# Interface notes on a minibinder for a DUF5943 domain-containing protein

The starting design was a 68-residue minibinder that laid its first helix, its first strand and two loops against a helical face of the target, a DUF5943 domain-containing protein. All structures here were predicted, and the binding outcomes were computed from them rather than measured.

Target sequence: MQNDGTRAELPVPVEVEDNTGRWMVDGLPMVLVPQHLITNSLAALEDRLGAESMEVFRASGNRSARQWCAHESARLDLSGAAVLRHYLDRLSRRGWGQFTIDEFDEETGHCRIRVAHSALISGRDVARSCYVFEGWLQGALEFIGPTLTNSSPLTIQETHCAINGDEACVFASN

Starting design: SRVDDNLRRLMRLLKRLYTSDDEDASATLNVFDNDGDDDDDVTVVVTVEGSKDKELVRQIQDTVSAIN

Folding the sequences together gives this model.
């Protein structure tokens, strides 16, 4: 009973929990939503609260990314740059954009990360940074940093954004 | 406005959630701007999971109710 060409392999393995019906990806419950659900919520908060809402999303993203990286590091026995590569690969496969590491110093953690086709700029005409991604990347770097041989605290920030006409969103550490 | 004031309170409560020692706590937030130019017609959906601070969760829920 195969459909010719209508079955596509999902970019990530999805499991359905027997007792709840939840979709599970990498051990986390997930939902499939249109991108504008997320970007409309961000825009609504930006319009009303400005920078105050952005900082909450940076903080929440930081915690989420650290938790995810810690979980996957333990599950797959990954450390250092391997954790970052795995995280960015999964973010890419989940449809957030095409994450590429332009530079990563394996001793210090200094890096430049590029995101093409970012889901966070879809349908938006006002926003100066992808602060959600800043939070996620910051959390991953904070998880990795203590395991590196010559690291110090880093701050990663978006330096170029496609919403401003750049070719991709670029995030760089200080 | 009343909605903006409660949204700011919600943001402060969520910030407390994410800066606490309660590492398992998380929340999802969706904001829906209902119809046209009515700035007071906003619906907010917040889900909090894994929090050990029941009083903080209650404050979040009360604030969401005040918005909706």
């Amino acid at each position: 009973m195969q459909n010719d060409g209508t079955r596509a392999e999902l970019p990530v393995p999805v499991e359905v929990e027997d007792n709840t019906g939840r979709w599970m990806v990498d051990g986390l419950p997930m939902v499939l939503v249109p991108q504008h659900l997320i970007t409309n919520s961000l825009a609504a908060l930006e319009d009303r609260l400005g920078a105050e809402s952005m900082e909450v999303f940076r903080a929440s993203g930081n915690r989420s990314a650290r938790q995810w990286c810690a979980h996957e590091s333990a599950r797959l026995d990954l450390s250092g740059a391997a954790v970052l590569r795995h995280y960015l690969d999964r973010l890419s496969r989940r449809g957030w954009g095409q994450f590429t590491i332009d530079e990563f110093d394996e001793e210090t953690g200094h890096c430049r990360i590029r995101v093409a086709h970012s889901a966070l700029i879809s349908g938006r005409d006002v926003a100066r940074s992808c602060y959600v991604f800043e939070g996620w990347l910051q959390g991953a770097l904070e998880f990795i940093g203590p395991t590196l041989t010559n690291s110090s605290p880093l701050t990663i920030q978006e330096t170029h954004c496609a919403i401003n006409g750049d070719e991709a969103c670029v995030f760089a550490s200080n | 406005s009343r909605v903006d004031d409660n949204l700011r309170r919600l943001m402060r409560l969520l910030k407390r959630l994410y800066t606490s020692d309660d590492e398992d706590a998380s929340a999802t937030l969706n904001v829906f701007d209902n119809d046209g130019d009515d700035d007071d017609d906003v619906t907010v959906v917040v889900t909090v999971e894994g929090s050990k601070d029941k009083e903080l969760v209650r404050q979040i829920q009360d604030t969401v109710s005040a918005i909706n």

Along the binder's helix, Leu7 and Met11 rested on a hydrophobic patch around target Leu49, while Asp4 and Arg8 formed salt bridges with target Arg48 and Glu52. The end of the helix and the following loop made backbone hydrogen bonds with target Arg63 and Gln67. On the strand, Val31 and Phe32 met the stretch from target Leu37 to Leu45.

Each mutant was made from, and compared with, the parent sequence, meaning the best design up to that point. Mutations always refer to the binder.

## The first helix and the loop beside target Arg63

Y18F and E23D changed a tyrosine lying against target Ala59, Ser60 and Arg63, and a loop glutamate with a backbone hydrogen bond to target Gln67. Adding them was predicted to make binding no different, and the parent sequence was kept. Both new residues preserved these contacts, suggesting that neither the hydroxyl nor the longer acid was needed.

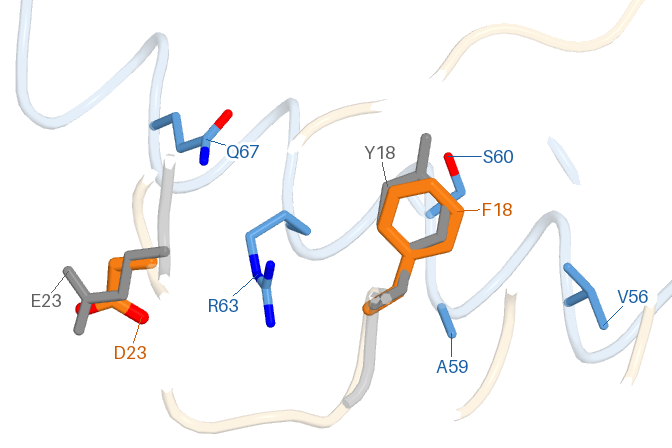
Y18F and E23D near target Val56, Ala59, Ser60, Arg63 and Gln67, with old side chains gray, new ones orange and target residues blue. These views use one predicted model apiece and draw its polar contacts as dashes; the text follows the consensus of the predictions, so the two can differ.

L7V shortened the helix residue touching target Leu49, and A25Q enlarged a loop residue that shared a backbone hydrogen bond with target Arg63. Modelled binding dropped sharply, and the pair was discarded. No reliable pose emerged, so the cause stayed uncertain, although valine's shorter reach and poorer fit in helices may have contributed.

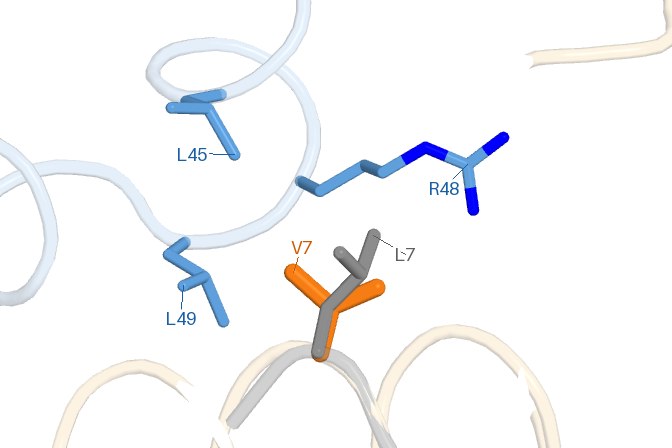
L7V beside target Leu45, Arg48 and Leu49.

D22L and A25I put hydrophobic side chains on two loop positions that made backbone hydrogen bonds with target Arg63. Carrying them, the predicted complex appeared less stable than that of the parent sequence, which was retained. The binder could not be placed with confidence. The larger nonpolar groups may have disturbed the shape of the loop.

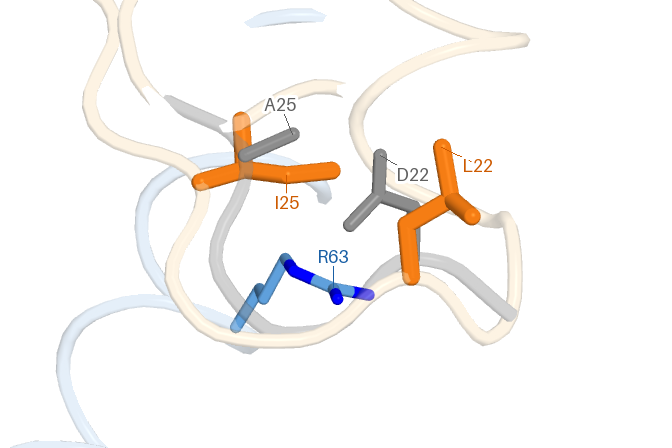
D22L and A25I around target Arg63.

R8H replaced the helix arginine that touched target Leu49 and paired with Glu52, while D24E lengthened a loop residue grazing target Gln67. With both made, binding was expected to be comparable, and neither was adopted. His8 still touched target Leu49 and hydrogen-bonded to Glu52. Binder Lys15 gained a salt bridge with target Glu55, perhaps offsetting the lost charge pair.

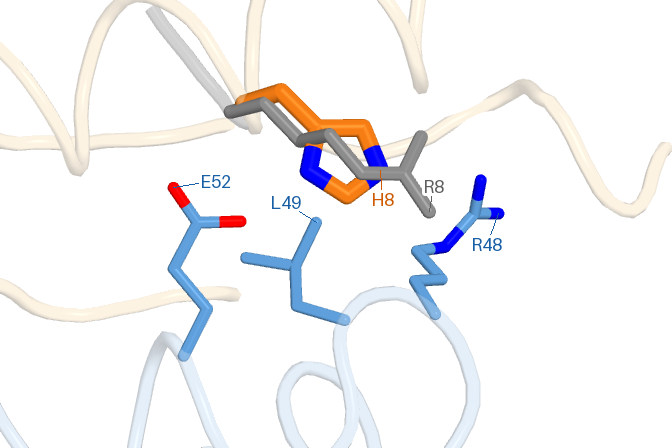
R8H beside target Arg48, Leu49 and Glu52.

## The first strand and the loops

S20E altered a loop serine with a backbone hydrogen bond to target Arg63. It came with V31T, at a strand valine that nestled against target Ser41, Ala44 and Leu45 and made a backbone hydrogen bond with Ser41. The mutant was predicted to bind far less readily and was dropped. It had no dependable pose. A hydroxyl in a largely nonpolar contact could have been costly, but its effect could not be separated from that of S20E.

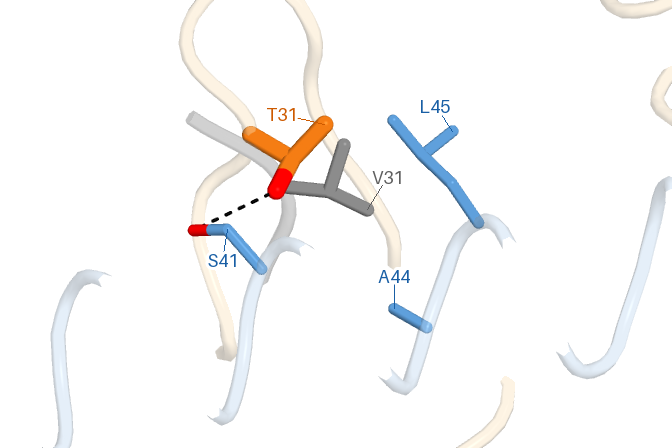
V31T against target Ser41, Ala44 and Leu45.

E23D and D39E changed the lengths of two loop acids, which made backbone hydrogen bonds with target Gln67 and Arg48, respectively. Adding them left computed binding about the same, so the parent sequence stood. Both bonds survived, consistent with contacts that depended little on side-chain length.

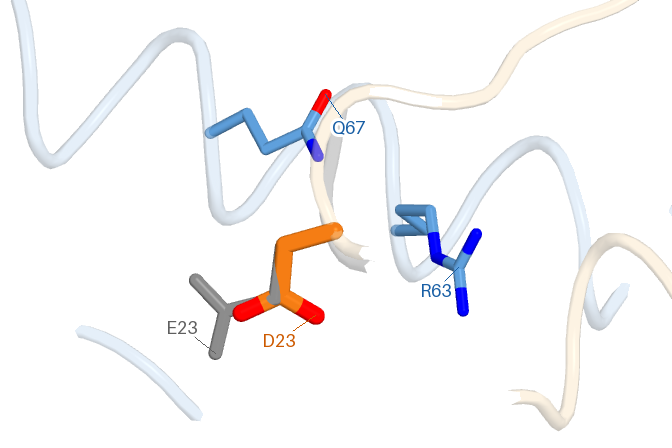
E23D near target Arg63 and Gln67.

N30F placed an aromatic ring on the strand, where asparagine had only brushed target Leu37 and Ser41. Binding rose greatly in the model, and this mutant became the parent sequence. Phe30 packed against target Ile38, plausibly burying nonpolar surface that asparagine could not. Elsewhere, binder Tyr18 gained a hydrogen bond to target Ser60, and binder Leu17 lost its backbone bond with target Arg63.

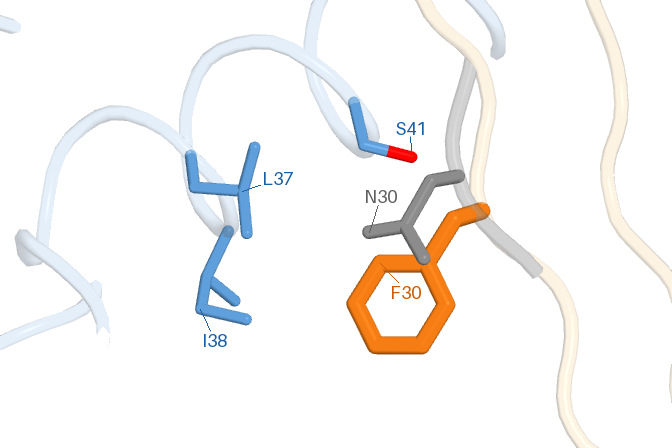
N30F beside target Leu37, Ile38 and Ser41.

## The helix face and the charged rim

L7Q and Y18H made two helix positions more polar. Leu7 had touched target Leu49, while Tyr18 had covered target Ala59, Ser60 and Arg63 and hydrogen-bonded to the latter two. With these mutations, the modelled complex appeared much less stable, and they were rejected. No trustworthy pose was found, though weaker hydrophobic packing at either end of the helix was a reasonable guess.

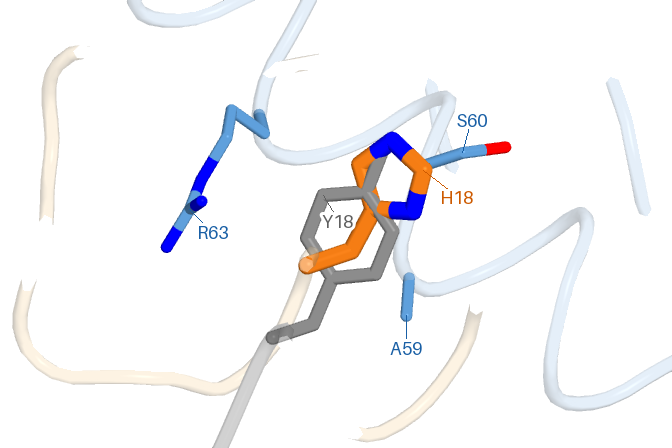
Y18H beside target Ala59, Ser60 and Arg63.

K15L replaced a helix lysine that scarcely reached target Glu55 and Val56, and D39P replaced the loop aspartate with a backbone hydrogen bond to target Arg48. Binding was expected to be better, and both entered the parent sequence. Leu15 packed against target Glu55, Pro39 kept the backbone bond, and binder Asp33 gained a salt bridge with target Arg48. Added packing, a stiffer loop or both may have helped.

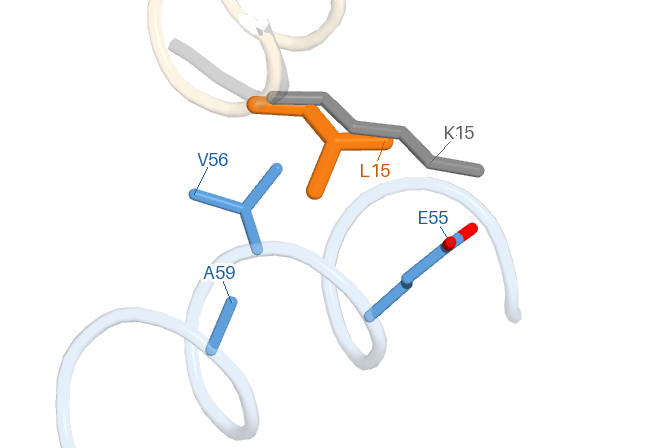
K15L near target Glu55, Val56 and Ala59.

D4W put tryptophan early in the helix, in place of an aspartate salt-bridged to target Arg48. The binder was predicted to engage the target far less readily, so Asp4 stayed. Trp4 lay against target Ala44, Arg48 and Leu49, but the salt bridge was gone, and binder Leu7, Leu29 and Val31 lost contact with target Leu49, Leu45 and Ala44, respectively. The bulky ring seemed to gain its contacts at the expense of existing ones.

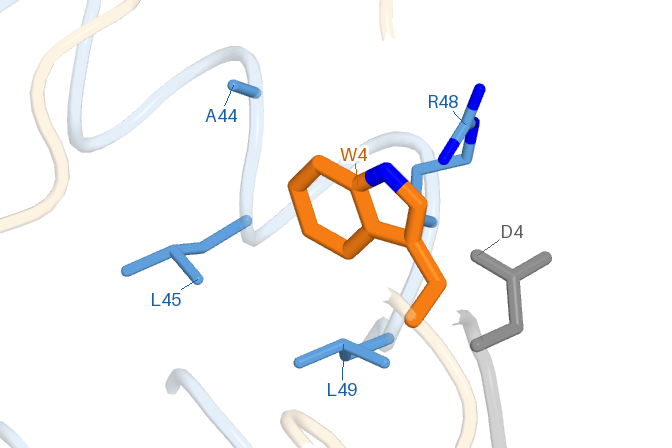
D4W among target Ala44, Leu45, Arg48 and Leu49.

L15K restored lysine where leucine had packed against target Glu55, and L17Y enlarged a helix residue at the fringe of target Arg63. Adding the pair made predicted binding much weaker, and it was not kept. Lys15 formed a salt bridge with target Glu55 and Tyr17 remained peripheral, while binder Arg8 and Val31 lost packing against target Glu52 and Ala44. The new charge pair apparently did not make up for the other changes.

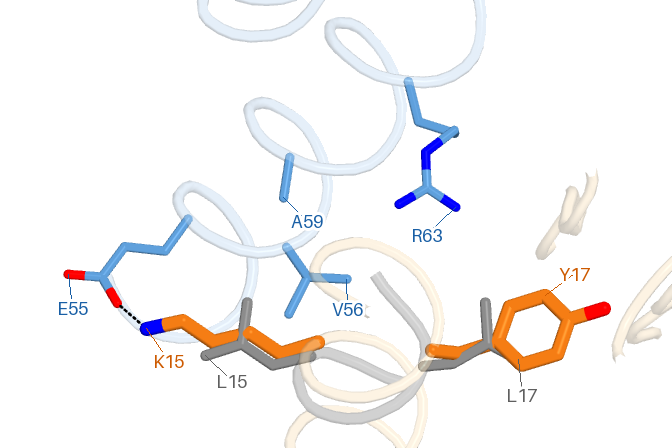
L15K and L17Y with target Glu55, Val56, Ala59 and Arg63.

L17I changed the same leucine near target Arg63, and D33W removed the strand aspartate paired with target Arg48. Computed binding fell steeply, leaving the parent sequence in place. Ile17 made a backbone hydrogen bond with target Arg63, Trp33 touched target Ala44, and binder Asp40 took over the salt bridge. However, binder Leu14 lost target Val56, and binder Leu29 lost target Leu45 and Phe57. That lost packing may have outweighed the gains.

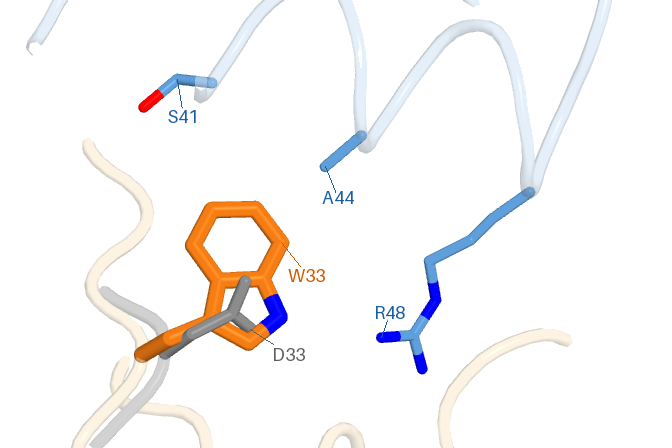
D33W near target Ser41, Ala44 and Arg48, with the old binder laid onto the new pose.

## Along the strand, from target Leu37 to Gln67

F30N restored the original asparagine, at a point when Phe30 only skimmed target Leu37 and Ser41 in the parent sequence. Carrying it, the predicted complex appeared far less stable, and Phe30 was retained. Asn30 made equally faint contacts, so direct contact did not explain the result. Binder Leu29 lost target Phe57, and binder Tyr18 lost its hydrogen bond to target Ser60, hinting that the ring helped to seat the binder as a whole.

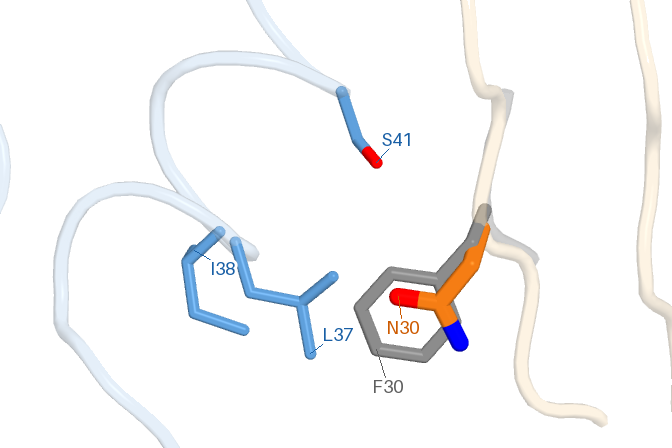
F30N beside target Leu37, Ile38 and Ser41.

L17M and F30E changed two lightly engaged residues, the first near target Arg63 and the second near target Leu37 and Ser41. With both made, binding was expected to be much poorer, and neither was carried forward. Met17 formed a backbone hydrogen bond with target Arg63, but Glu30 found no lasting partner, and binder Leu29 came away from target Leu45 and Phe57. The resemblance to F30N suggested that losing the ring mattered, though L17M was never tested alone.

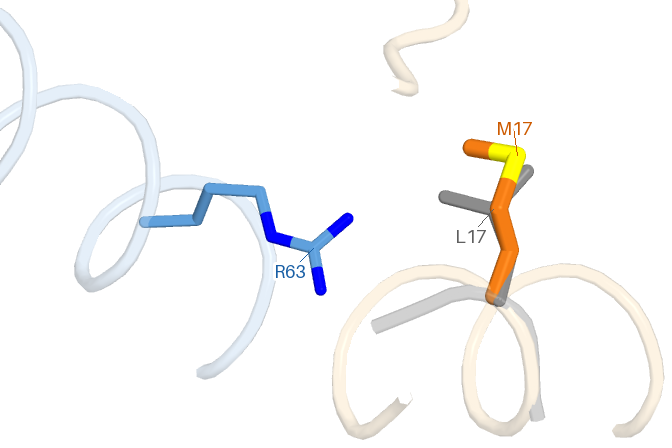
L17M beside target Arg63.

Y18F removed the hydroxyl from the tyrosine that lay on target Ala59, Ser60 and Arg63 and hydrogen-bonded to Ser60. Alongside it, S26N changed a strand serine with no persistent target contact. The mutant was predicted to bind more readily and became the parent sequence. Phe18 gave up the bond to target Ser60 but extended its packing to Val56. Asn26 lay against target Arg63 and Gln67 and hydrogen-bonded to Ser64 and Gln67. Its amide plausibly reached polar partners that serine could not, but neither mutation was isolated, and Y18F had previously been tried only in a different background.

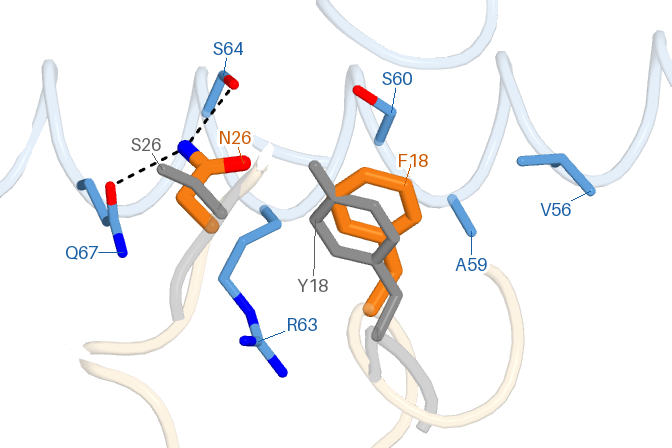
Y18F and S26N with target Val56, Ala59, Ser60, Arg63, Ser64 and Gln67.

A25D put a charge on the loop position with a backbone hydrogen bond to target Arg63, and N26F replaced the amide bonded to target Ser64 and Gln67. Adding them was predicted to weaken binding greatly, and they were set aside. Asp25 formed a salt bridge with target Arg63, but Phe26 held no stable contact. Binder Phe18 also lost its packing against target Arg63, and binder Asp24 its backbone bond with target Gln67. One charge pair probably could not replace this network.

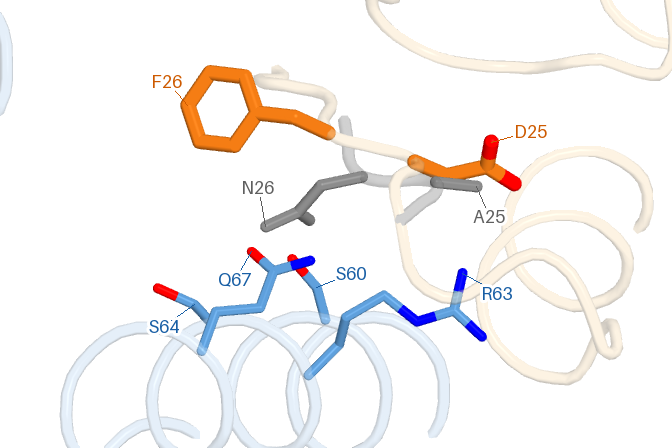
A25D and N26F near target Ser60, Arg63, Ser64 and Gln67.

## The whole interface

The best design carried K15L, Y18F, S26N, N30F and D39P. Its predicted binding was far better than that of the starting design, and its interface was modelled with confidence.

Final design: SRVDDNLRRLMRLLLRLFTSDDEDANATLFVFDNDGDDPDDVTVVVTVEGSKDKELVRQIQDTVSAIN

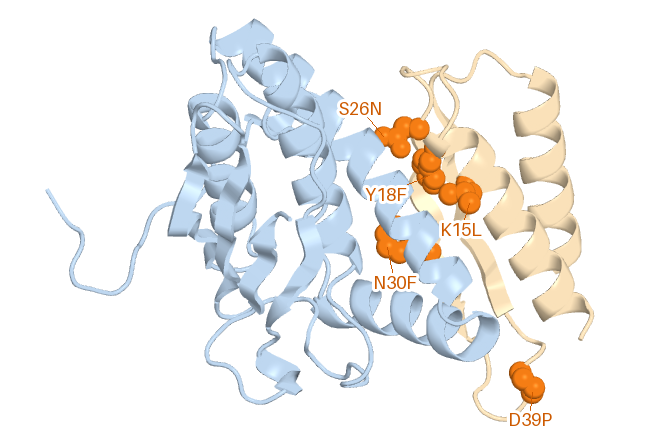
The final complex, with the target pale blue, the binder pale orange and side chains that differ from the start as orange spheres.

The predictions favored a hydrophobic center, with binder Leu7, Met11, Leu15 and Phe18 following target Leu49, Val56 and Ala59, and binder Leu29, Val31 and Phe32 covering target Leu45, Phe57 and Leu37. Phenylalanine at binder position 30 had the clearest support, from single mutations in both directions, despite its modest direct contact.

Around that center, they favored acids at binder positions 4 and 33 for target Arg48, and arginines at 8 and 12 for target Glu52, with histidine tolerated at 8. Proline suited the backbone contact at binder position 39. Near target Arg63, Ser64 and Gln67, the preferred binder kept its loop's backbone hydrogen bonds, a small Ala25 and an amide at position 26.

The predictions disfavored tryptophan at binder position 4 and polar residues at 30. With less certainty, because the mutations came in pairs, they also disfavored tryptophan at 33, smaller or more polar residues at 7, more polar ones at 15, 18 and 31, larger ones at 25 and phenylalanine at 26. A new salt bridge or a bulky ring was generally a poor trade when existing packing was lost along with it.